Mutational analysis of a nanobody designed against a sterol carrier family protein

The target was a sterol carrier family protein from Actinomycetes.

Target sequence: MKRGLKGPELSAAARQAVEHVLPWVRDESAPHPSRLALAEAVRLSVQVLEELAPGHAVEVRVPPFVAVQCVQGPAHRRGTPPNVVECAPREWLRVAVGDVSFADATLNASGTRAVEVASFMPLFRFDFSSIPRGENVDEHSSDDEWGGLG

Starting nanobody, numbered sequentially along the chain: QVQLQESGGGLVQAGGSLRLSCAASGRTLDEYVFGWYRQAPGKEREFVATITPLGITFYADSVKGRFTISRDNAKNTVYLQMNSLKPEDTAVYYCAAADFFDVLILRDEDDADYWGQGTQVTVSS

Predicted starting complex, target first:
């Protein structure tokens, strides 16, 4: 019985879960999220990828939380290298929110089709209101009010 | 071991409101997904709403916009606020729980580890 999340419900849930951990995703020195918060963000965001790219051609692994099959095409065949992306939770979430490209991310990708995951990234975009605004080298605020005639 | 006890049911006129409570004991709520289900006479039990440990919520289409699930981890209690009640909302309402690390979203009743005894809601026209 398929009673799970789909479509906009899944995307909204995943976005909310990722937003909850976003300060740490964008700044590793921020307080580490709880195991629950991290599991929720990773598992839901990987489900978004699975829905966007259903299939069996590539395995995406984000240990210890989840592994899924995705991307259309034939499943792995004996005698050929499997297509696998393996990624730590924080780096997965950085790719998912577009803070690093798939190509520049610290992850293990093997097999000729693993790179196809990149075409579905990012899964989410956030403005900077949901994270600590890093150090503001001019103390704290944006300068937009000062240049408001431009 | 988690034990669940619903309260707050009763008789209400159509268009009225009720707030159901589900008090949990035995362990703290903070690692549990909760759900509300309901069963009308002669019908299968159906999903109503669910809430994750960090407060992400989902609803059945039939109740969306009228019902709100919430949790108060300090009180070990989950709530179902039911507004704009209709006669078809008449049912026994059950609270259910599952460990979040086994069950991401508690929607399929077969995923529930614990069930309350149920509380009757009757909506008259």

All structures and effects were computed, with designs compared by a predicted interface score, and none was confirmed by experiment.

1. The double mutant F100V+F101N, in CDR3 of the nanobody, was inferior to the starting design by the score. It replaced two adjacent aromatic rings with a small branched side chain and a polar amide. Neither design could be placed reliably on the target, so no specific contact explained the decline, although the loss of nonpolar surface may have contributed.

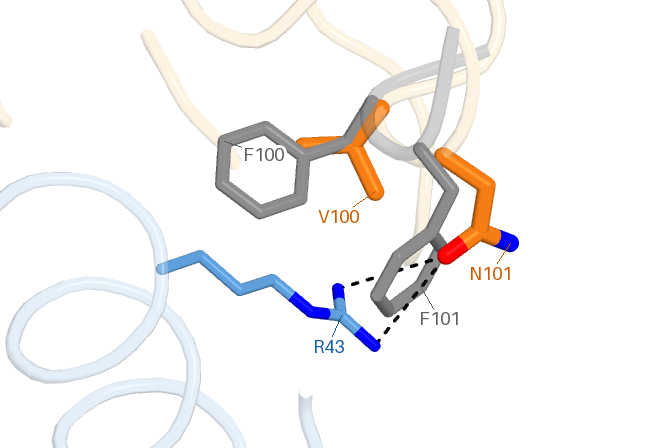
F100V+F101N near target R43, with the old binder overlaid on the new pose, old side chains in gray, new ones in orange and target residues in blue. Each close-up shows one of several predicted models, with close polar atoms joined by dashes; the text follows the consensus of the predictions, so the two can differ.

2. Combining a CDR2 and a CDR3 mutation, P53D+F100L was predicted to be deleterious. A rigid proline became a charged aspartate, while position 100 stayed hydrophobic but lost its ring. The binding mode remained uncertain, and the effects of the two mutations could not be separated.

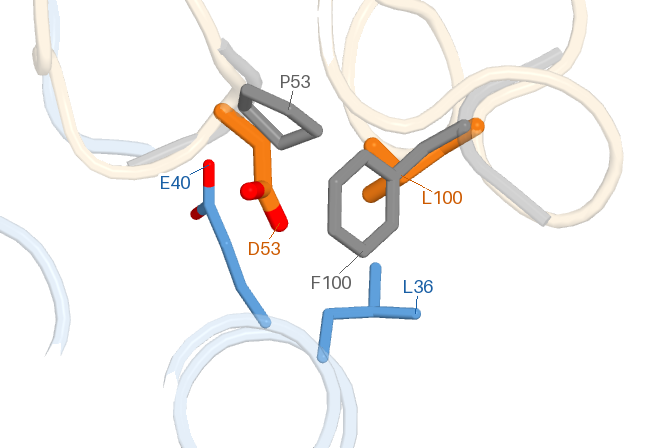
P53D+F100L beside target L36 and E40, with the old binder overlaid on the new pose.

3. I56H, in CDR2, was inferior by the score. Histidine put a more polar ring in place of a branched hydrocarbon. This suggested a preference for a nonpolar side chain at position 56, but there was no dependable model of the complex to support that reading.

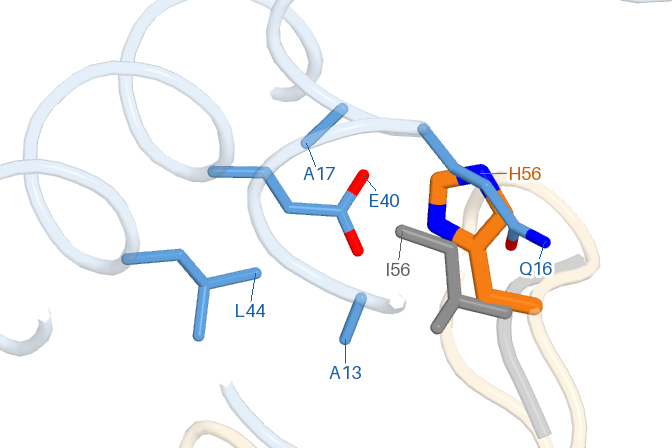
I56H with target A13, Q16, A17, E40 and L44.

4. The CDR2 mutation F58S was predicted to be neutral. The small, polar serine only grazed target L5, and the contacts of the original phenylalanine were too uncertain for comparison. Removing the ring had no evident cost in this background, and the starting sequence remained the best design so far.

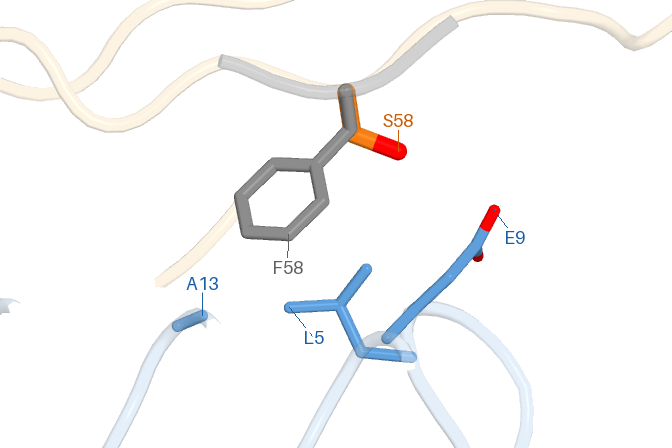
F58S near target L5, E9 and A13.

5. L104P, in CDR3, was predicted to be deleterious and was not retained. Proline shortens the hydrophobic side chain, removes a backbone hydrogen-bond donor and restricts the shape of a loop. Any of these could have mattered, but neither design had a reliable placement from which to judge.

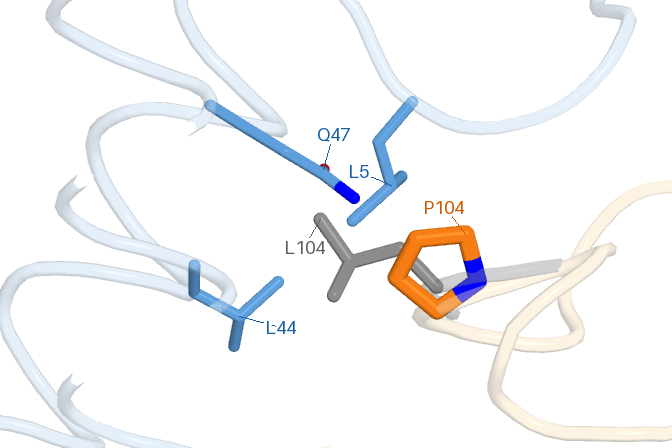
L104P with target L5, L44 and Q47, the old binder superimposed on the new pose.

6. G55S+R107F, spanning CDR2 and CDR3, was superior by the score and became the best design so far. The nanobody now adopted a well-defined position, with its F107 lying against R3, G4 and L5 in the target's N-terminal loop. Binder S55 made no consistent contact with the target. Replacing arginine with phenylalanine plausibly removed a positive charge from the vicinity of target R3 and gave target L5 a hydrophobic partner. However, serine could also have helped by restricting a loop made flexible by glycine, and neither mutation was tested alone.

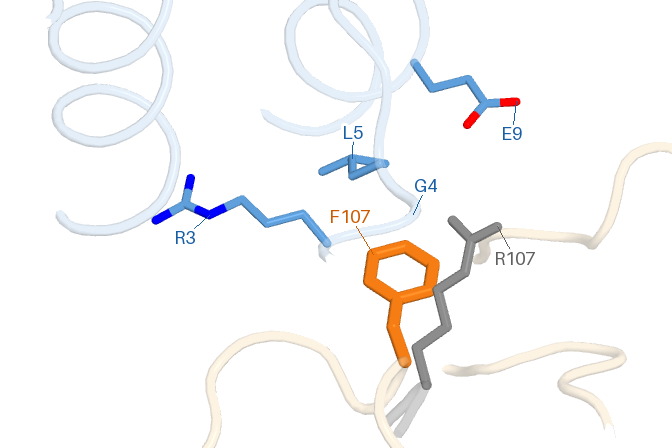
R107F beside target R3, G4, L5 and E9.

7. Added to that design, F58I+F107L was predicted to be beneficial, and both mutations were carried forward. In CDR2, F58 had contacted target L5 and A13, whereas I58 reached only L5. In CDR3, L107 kept the contacts with target G4 and L5 but not the one with R3. A salt bridge between framework residue D61 and target K6 also disappeared. These losses did not explain the improvement, although both positions remained hydrophobic and continued to engage target L5.

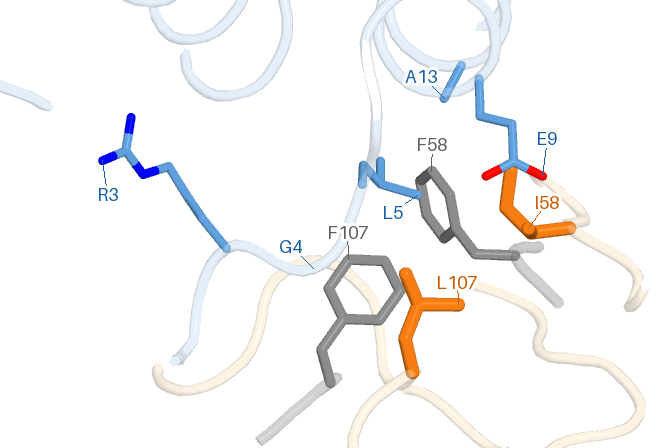
F58I+F107L with target R3, G4, L5, E9 and A13.

8. The mutant D30S+T52V was markedly inferior to the best design so far by the score. Beforehand, D30 in CDR1 had made only marginal contact with target L36, and T52 in CDR2 had formed a hydrogen bond to target E40. Afterwards the complex could no longer be modelled with confidence. Valine resembles threonine in shape but lacks its hydroxyl, so it may have given up a polar interaction without adding any reach. The loss of the negative charge at position 30 was another possible cause.

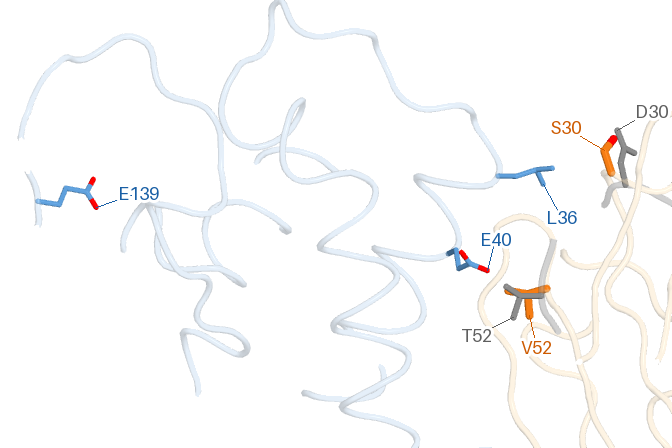
D30S+T52V with target L36, E40 and E139.

9. A strongly deleterious effect was predicted for E31V+L104Y. E31 in CDR1 had rested against target L36, and L104 in CDR3 against the helical target residues R43 and L44, but the mutant had no reliable binding mode. The larger, more polar tyrosine may have fitted poorly where leucine had sat, and valine removed an acidic group from the neighbourhood of target R35. Either mutation could have been responsible.

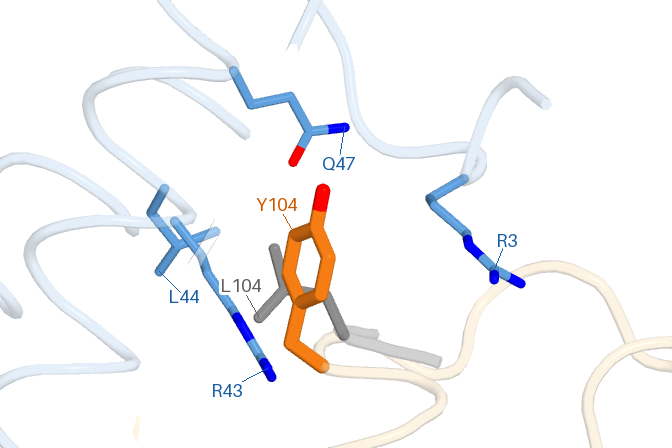
L104Y among target R3, R43, L44 and Q47.

10. The single CDR3 mutation F100P was far inferior by the score. F100 had lain against target A39 and E40 while its backbone formed a hydrogen bond to target R43. With proline, the placement of the nanobody became uncertain. Proline both removes the aromatic surface and constrains the main chain, so it probably disturbed the packing, the hydrogen-bond geometry or both. The earlier declines with valine and leucine at this position were consistent with a role for the ring, although each had been accompanied by a second mutation.

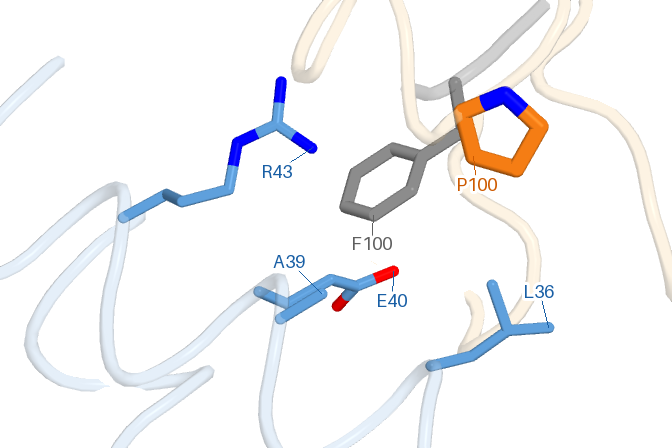
F100P beside target L36, A39, E40 and R43.

11. T52L, in CDR2, was predicted to be beneficial and was incorporated into the best design so far. The hydrogen bond from threonine to target E40 gave way to packing of leucine against the same residue. Elsewhere, binder I58 gained contacts with target E9 and A13, and binder F100 gained packing against target R43. Glutamate has a nonpolar stem beneath its charged tip, and leucine may have covered it while allowing the surrounding loops to settle more closely. The hydrogen bond was therefore dispensable in the model, which suggested that D30S+T52V had suffered from the shorter reach of valine or from the change at position 30.

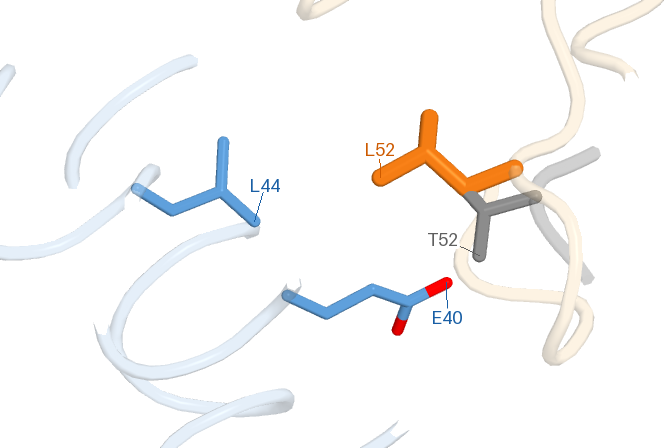
T52L next to target E40 and L44.

12. I58F, which restored the original CDR2 residue, was superior by the score and was kept. Phenylalanine maintained the contacts with target L5 and A13 but no longer touched E9, and the salt bridge from binder D61 to target K6 returned. Packing of binder I56 against target H20, and of binder F100 against target R43, was lost. The salt bridge had now vanished and reappeared together with F58, suggesting that the ring helped to position the adjacent framework. The result also hinted that the benefit of F58I+F107L had come from L107, although position 52 had changed in the meantime.

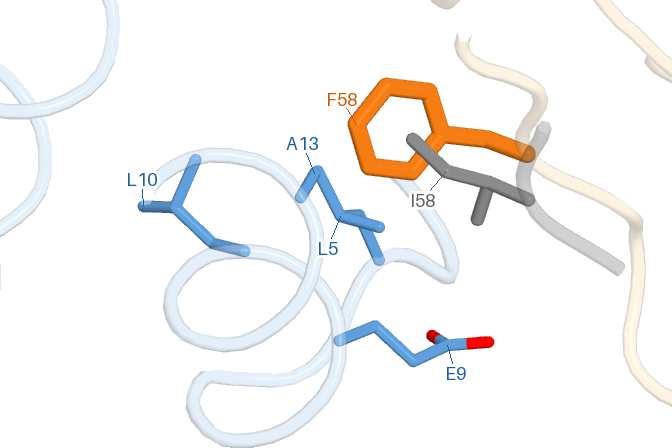
I58F with target L5, E9, L10 and A13.

13. F58E+D102R, in CDR2 and CDR3, was predicted to be strongly deleterious. Binder E58 still touched target L5 but lost A13, and it lay against target E9, bringing two negative charges together. The salt bridge from binder D61 to target K6 was lost again, while binder L107 gained a contact with target G4. Residue 102 only brushed target R43, whether as aspartate or arginine. Because neutral serine had been tolerated at position 58, albeit in the poorly defined starting complex, charge repulsion was a plausible cause beyond the loss of the ring. The charge reversal near target R43 may have added to the penalty.

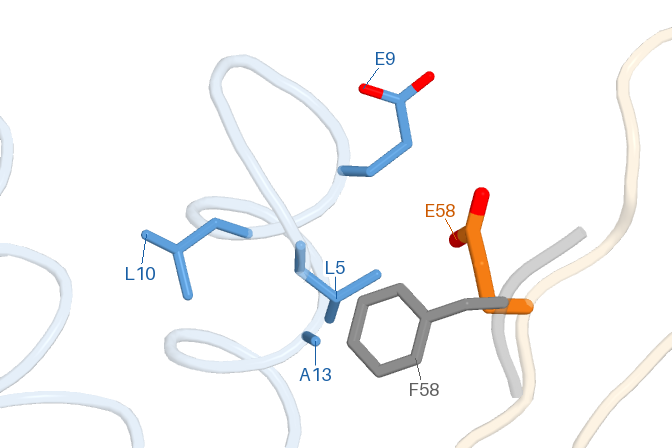
F58E near target L5, E9, L10 and A13.

14. By the score, E31Q+D108Y was substantially inferior. In the best design so far, E31 in CDR1 formed a salt bridge with target R35 and contacted target L36, and glutamine preserved only the latter interaction. In CDR3, D108 had scarcely reached target M1 and R3, whereas Y108 lay against target K2 and R3 and formed a hydrogen bond to the R3 backbone. Meanwhile, binder I56 lost its contact with target Q16, and binder I105 its contact with target L44. The new interactions at the N-terminus apparently did not make up for the losses along the helices, although the cost could not be assigned to one mutation.

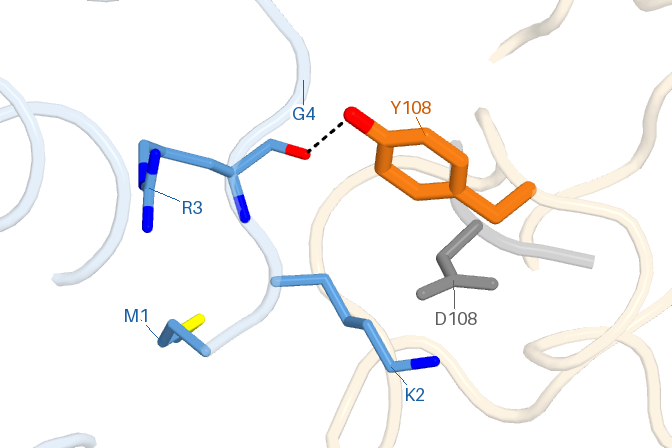
D108Y beside target M1, K2, R3 and G4.

15. The pair D30W+P53K was predicted to be highly deleterious. Both original residues had been near target L36, with D30 in CDR1 touching it lightly and P53 in CDR2 packed against it. The mutant could not be positioned reliably. A flexible, charged lysine may have been a poor substitute for proline against this hydrophobic residue, or the bulky tryptophan may have crowded the edge of the interface.

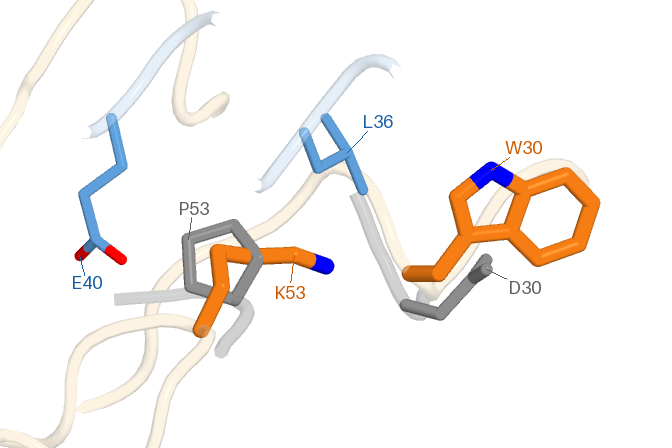
D30W+P53K with target L36 and E40.

16. D30E, in CDR1, was about equivalent by the score and was not adopted. Like aspartate, the longer glutamate made only glancing contact with target L36. This was consistent with a peripheral position that tolerated a conservative change, but it left open whether the negative charge was needed.

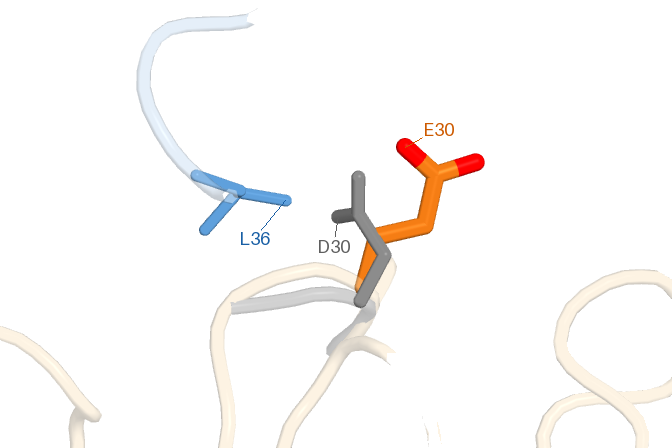
D30E next to target L36.

The best design overall was mutant 12, which differed from the starting nanobody by T52L+G55S+R107L. It was far superior to the start by the score, and its interface was predicted with confidence.

Final sequence: QVQLQESGGGLVQAGGSLRLSCAASGRTLDEYVFGWYRQAPGKEREFVATILPLSITFYADSVKGRFTISRDNAKNTVYLQMNSLKPEDTAVYYCAAADFFDVLILLDEDDADYWGQGTQVTVSS

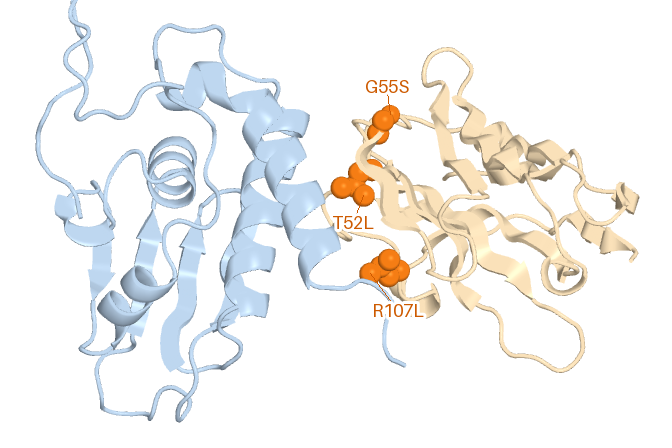
The final complex, with the target in pale blue, the binder in pale orange and the side chains of T52L+G55S+R107L as orange spheres.

Taken together, the predictions favored a binder that laid hydrophobic side chains along the target's helical surface from R35 to L44. In CDR3, F100 and F101 together covered target R35, L36, A39 and E40, with a hydrogen bond from the F100 backbone to target R43, while L104 and I105 met target L44. In CDR2, P53 and L54 contacted target L36, and I56 linked target E40 with A13, Q16 and A17. Single mutations supported phenylalanine over proline at binder position 100, leucine over threonine at 52 and isoleucine over histidine at 56.

A second hydrophobic patch centered on target L5, where the favored design presented phenylalanine at position 58 and leucine at 107. Complementary charges flanked the packing, with binder E31, D61 and K64 paired to target R35, K6 and E9, respectively, although D61 also lay near the like charge of E9. The predictions disfavored proline at binder positions 100 and 104. With less certainty, because the evidence came from double mutants, they also disfavored a charged residue at 53 or 58, tyrosine at 104, loss of the ring at 101 and removal of the negative charge at 31.